Scientist: The target is a DUF2283 domain-containing protein from Micrococcaceae, possibly just one domain of it.

Target sequence: MKMTFDAEVCAAYIQLASEIATVDDSWPLDGFIAGIDDVIVDLNADRNVLGIEILGKYGDGPEIILAAIADGSVANALAAEGFDCPELRGNPDITIQLIN

Starting nanobody, numbered sequentially: QVQLQESGGGLVQPGGSLRLSCAASGSISSMYNVGWYRQDPGKGRELVALIYINGYIKYAGSVKGRFTISRDNAKNTVYLEMSSLKPEDTAVYYCNAWAFGEDGNIESFWGQGTQVTVSS

Colleague: All the structures and outcomes here are model predictions, not laboratory measurements.

Scientist: The first variant combines N33R and K58I. The binder's N33 hydrogen-bonds to target E53, while its K58 forms a salt bridge with target D38 and lies against L55. What happens?

Colleague: The pair is predicted to be strongly advantageous and becomes the parent sequence. R33 forms a salt bridge with E53, I58 only grazes D38, I40 and L55, and binder Y32 gains hydrogen bonds to target D42 and E53. A positive charge plausibly suits this acidic patch, though neither swap can take sole credit.

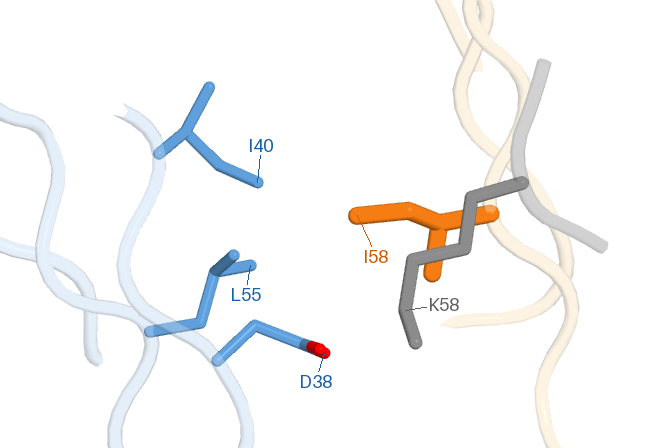
K58I beside target D38, I40 and L55, with the old side chain gray, the new one orange and target residues blue. Each close-up shows one of several predicted models, with close polar atoms joined by dashes; the description keeps to bonds found in a majority of the models.

Scientist: What about F100L with S108D, in CDR3? F100 rests on target Y13, I20 and V23, and S108 hydrogen-bonds to target D6 and touches I99.

Colleague: Together they are predicted to be severely damaging. L100 hardly reaches I20, and D108 puts a negative charge beside D6. Lost packing, repulsion or both could be responsible.

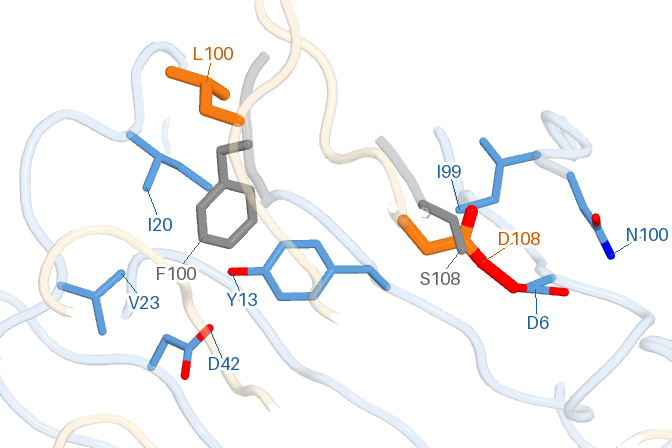
S108D and F100L, with target residues including D6, Y13, I20 and V23.

Scientist: And D103Y? That CDR3 aspartate just brushes target Q15.

Colleague: The prediction is that it's tolerated, with no real gain, so the parent sequence stays. Tyrosine also only skims Q15, suggesting a peripheral position.

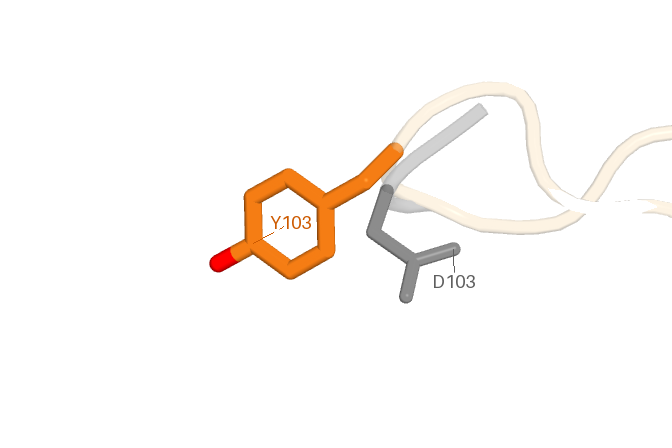
D103Y, with no target residue close enough to draw.

Scientist: Take I58N with G104S. I58 lightly contacts target D38, I40 and L55, and G104 grazes target Q15.

Colleague: This variant is predicted to be neutral and isn't kept. N58 hydrogen-bonds to D38 and S104 to the backbone of target I20, but binder Y32, Y52 and I53 each lose a contact. Gains and losses may cancel.

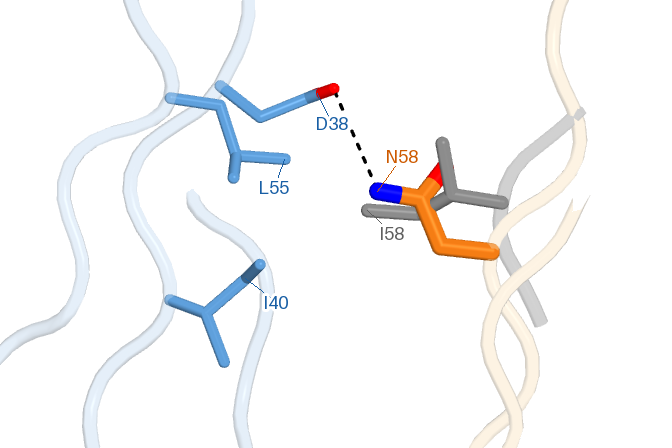
I58N near target D38, I40 and L55.

Scientist: Suppose G104S comes with Y52S instead. Besides G104's faint contact with Q15, we have Y52 in CDR2 lying against target S26, I40 and E53 and hydrogen-bonding to E53.

Colleague: That is predicted to be highly damaging, and no reliable binding pose emerges. Since G104S appears in a tolerated variant, suspicion falls on losing the tyrosine's bulk and reach.

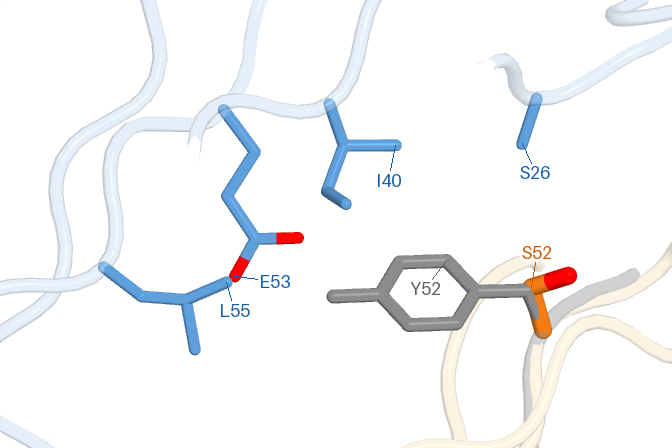
Y52S laid onto the earlier design's pose, near target S26, I40, E53 and L55.

Scientist: How do Y32F and Y56L fare? Y32 in CDR1 contacts target Y13 and hydrogen-bonds to D42 and E53, while Y56 in CDR2 sits on target P28.

Colleague: The combination is predicted to be damaging. L56 keeps P28 and adds target S26, whereas F32 contacts target V23 and has no hydroxyl for the two acids. Those missing bonds are a likely cause, though the swaps aren't separated.

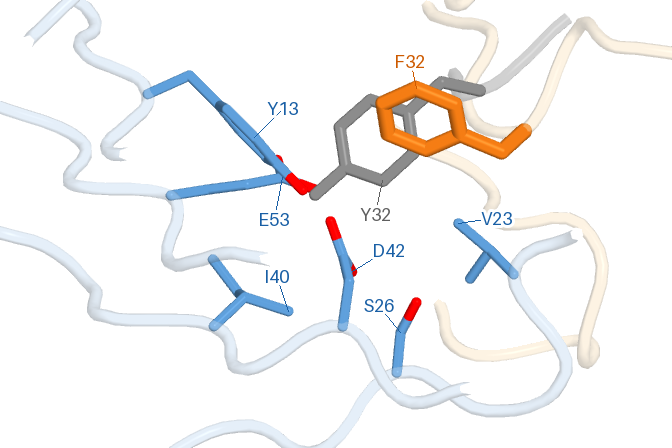
Y32F among target residues including Y13, V23, D42 and E53.

Scientist: What does Y52E do alone, replacing the ring that contacts target S26, I40 and E53?

Colleague: It's predicted to be very damaging. Glutamate still touches S26 and I40 but brings its charge close to target D42 and E53. Repulsion probably compounds the loss of the ring and its hydrogen bond, both of which serine also lacks.

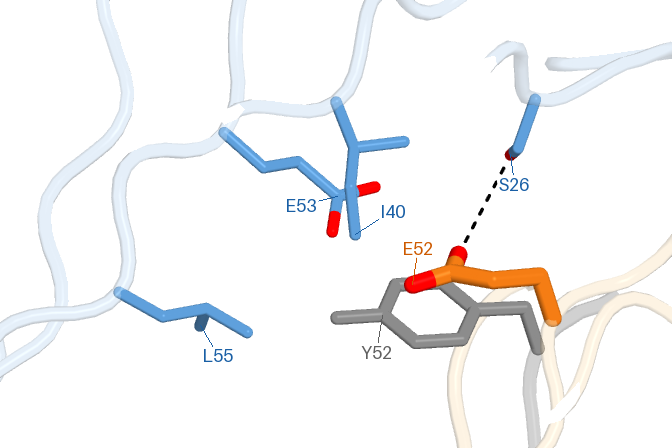
Y52E near target S26, I40, E53 and L55.

Scientist: Then there's G104D, at the glycine that scarcely meets target Q15.

Colleague: This swap is predicted to be advantageous, and it joins the parent sequence. D104 hydrogen-bonds to Q15 and the backbone of target I20, and packs against E19 and I20. A side chain here seems to anchor CDR3 to a target loop that glycine leaves unused.

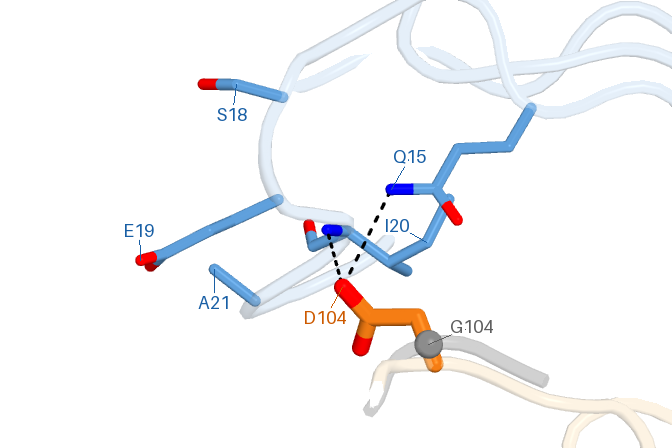
G104D beside target Q15, E19 and I20.

Scientist: What about W98N? This CDR3 tryptophan hydrogen-bonds to target D6 and also covers V9, A11, Y13 and E53.

Colleague: The predicted effect is severely damaging. N98 retains only a glancing contact with E53, and binder Y32 loses its hold on target D42. Asparagine is probably far too small to span that surface.

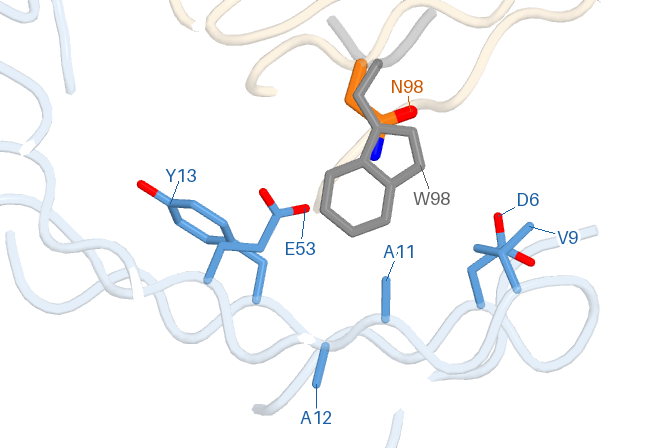
W98N with target D6, V9, A11, A12, Y13 and E53.

Scientist: Consider F100P with D104I. F100 now rests on target Y13 and I20, and D104 bonds to target Q15 and the I20 backbone.

Colleague: They are predicted to be strongly damaging. P100 makes no stable contact, I104 shifts to target K2 and Q15, and binder Y32 loses its bonds to the acids. Proline removes the aromatic ring and may distort the loop, but isoleucine could share the blame.

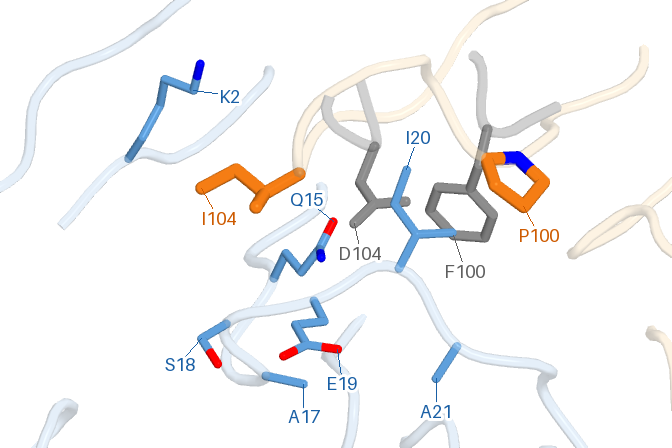
D104I and F100P, with target residues including K2, Q15, E19 and I20.

Scientist: And V34I, where the CDR1 valine has no lasting contact with the target?

Colleague: It's predicted to be tolerated without benefit, so valine stays. Isoleucine doesn't engage the target either, which probably explains it.

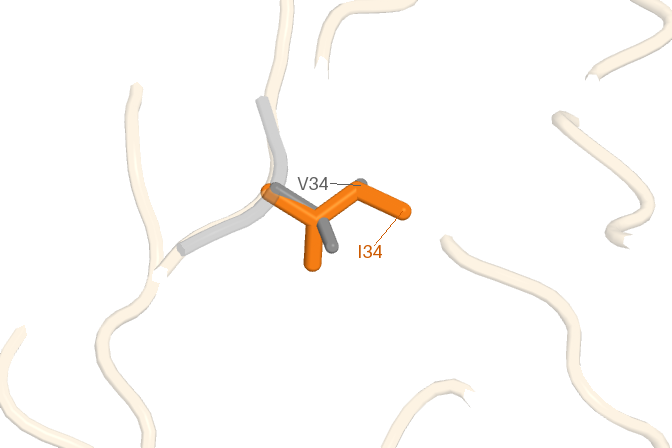
V34I, with no target residue near enough to show.

Scientist: In CDR2, N54 hydrogen-bonds to the backbone of target D24 and touches D25. What does N54T do?

Colleague: Threonine is predicted to be advantageous and is carried into the parent sequence. It nestles against target V23, D25 and S26 and hydrogen-bonds to S26. Its methyl and hydroxyl may suit this partly hydrophobic, partly polar spot, even though binder Y32 and Y52 give up some contacts.

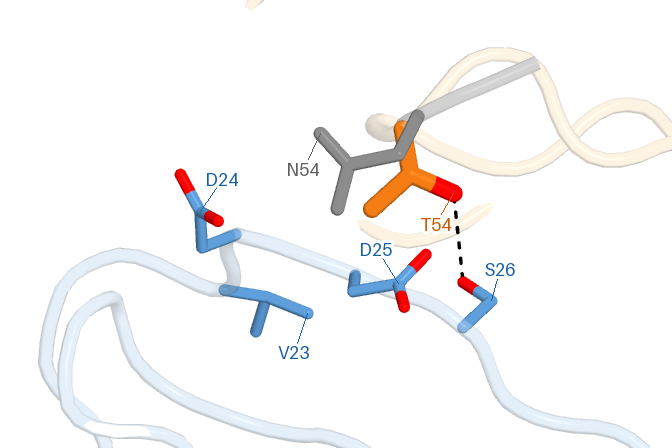
N54T beside target V23, D24, D25 and S26.

Scientist: How about R33Y with D104K? R33 has the salt bridge to target E53, and D104 contacts target Q15, E19 and I20.

Colleague: That variant is predicted to be highly damaging, with no dependable pose to inspect. Tyrosine can't form the salt bridge, and lysine reverses the charge at 104. Either might matter.

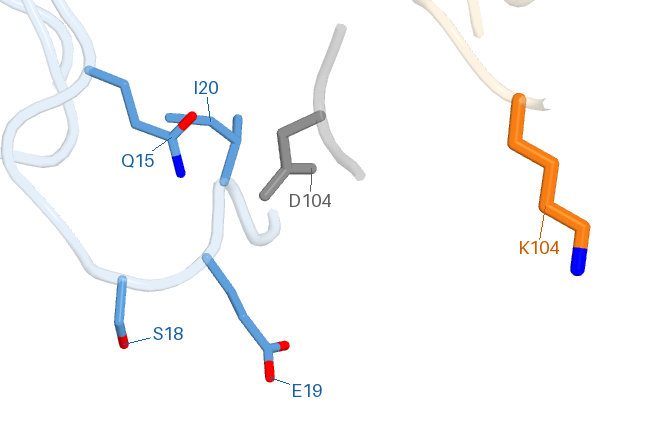
D104K laid onto the earlier design's pose, near target Q15, S18, E19 and I20.

Scientist: And D104N alone, replacing the aspartate that bonds to target Q15 and the I20 backbone?

Colleague: It's predicted to be tolerated, about level with the parent sequence, which stands. N104 lacks the Q15 bond but keeps the backbone bond and packs against Q15, E19 and I20. The negative charge appears dispensable.

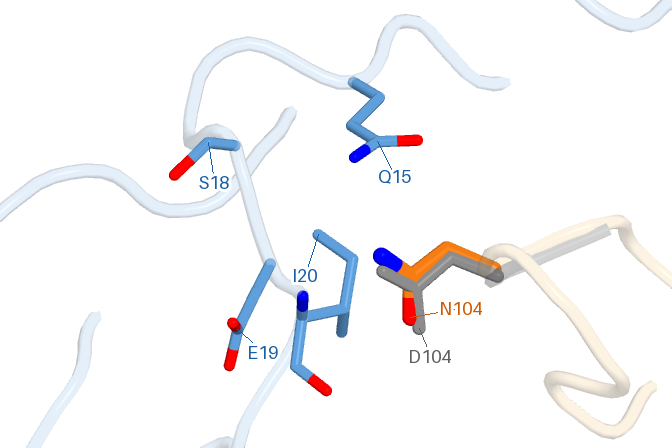
D104N with target Q15, S18, E19 and I20.

Scientist: What happens with R33F, at the arginine paired with target E53?

Colleague: This single swap is predicted to be severely damaging. The binder no longer settles into a credible pose, which suggests that arginine's pairing with E53 is central and an aromatic ring can't replace it.

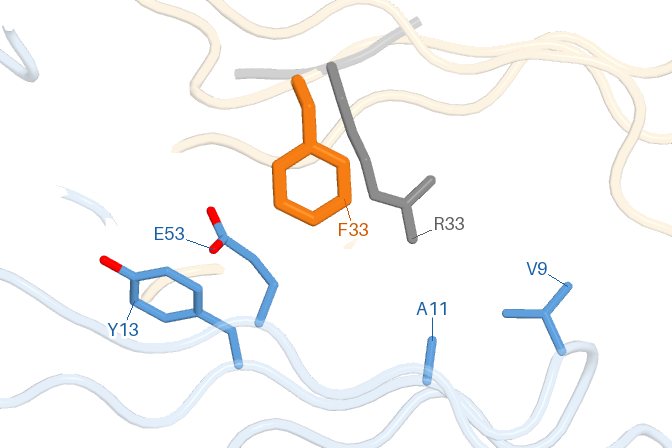
R33F near target V9, A11, Y13 and E53.

Scientist: Take R33Y with T54W. R33 pairs with target E53, and T54 sits against target V23, D25 and S26.

Colleague: Here the prediction is strongly damaging, and the pose is again uncertain. Tryptophan may crowd its site, but losing arginine could be enough, judging by R33F.

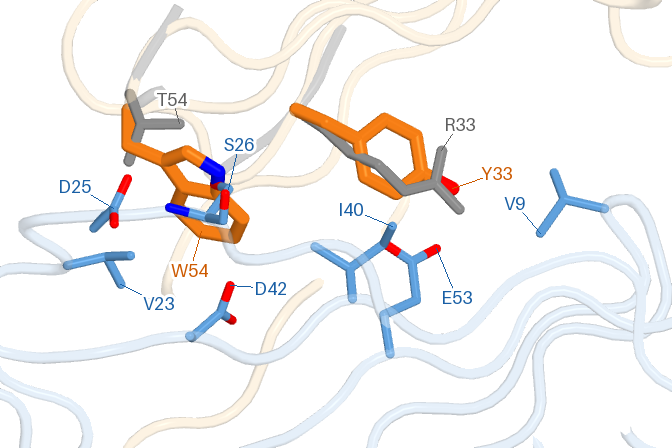
T54W and R33Y laid onto the earlier design's pose, with target residues including V23, D25, S26 and E53.

Scientist: What about D104Y, given the aspartate's two hydrogen bonds to target Q15 and I20?

Colleague: Tyrosine is predicted to be tolerated, with no clear change, and isn't adopted. It loses both bonds yet still lies against target Q15, E19 and I20. Contact with that loop may matter more than any particular bond.

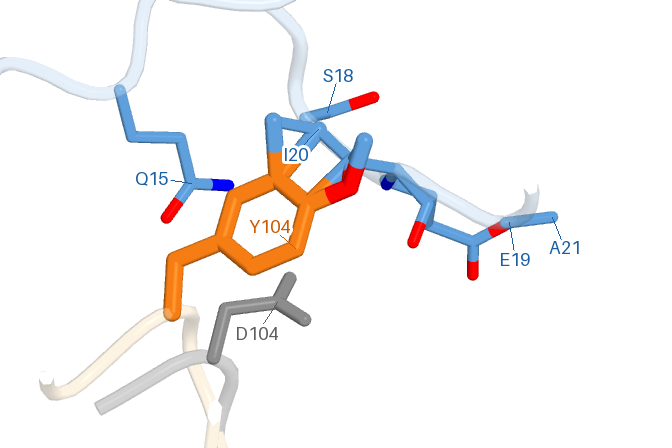
D104Y beside target Q15, E19 and I20.

Scientist: Which design comes out best overall?

Colleague: The one carrying N33R, N54T, K58I and G104D, which is predicted to be far better than the start and has a confidently modelled interface.

Final sequence: QVQLQESGGGLVQPGGSLRLSCAASGSISSMYRVGWYRQDPGKGRELVALIYITGYIIYAGSVKGRFTISRDNAKNTVYLEMSSLKPEDTAVYYCNAWAFGEDDNIESFWGQGTQVTVSS

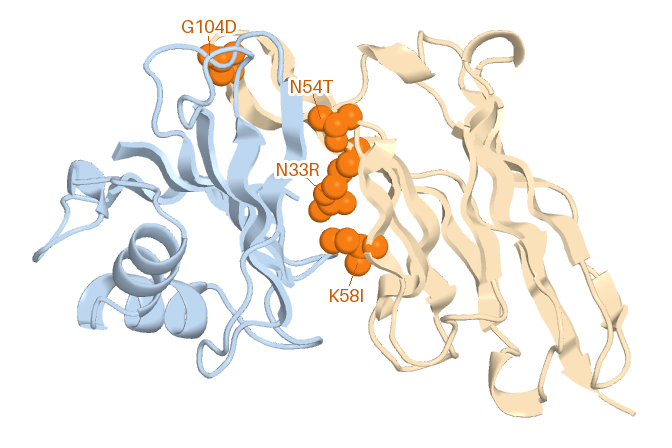
The whole final complex, with the target pale blue, the binder pale orange and side chains that differ from the start as orange spheres.

Scientist: So what does this target want from a binder?

Colleague: The predictions favor arginine at binder position 33 and tyrosine at 52, both facing target E53, and a large tryptophan at 98 spanning target D6, V9 and A11. Paired swaps suggest, less firmly, keeping Y32's hydroxyl for target D42, F100's ring for Y13 and I20, and S108's hydroxyl for D6.

They also favor threonine at 54 and a side chain at 104 that reaches target E19 and I20, with aspartate, asparagine and tyrosine performing similarly. Binder positions 34 and 103, and perhaps 58, look more forgiving. They argue against aromatic replacements for R33, shrinking W98 or Y52, and placing negative charge beside target D42, E53 or, probably, D6.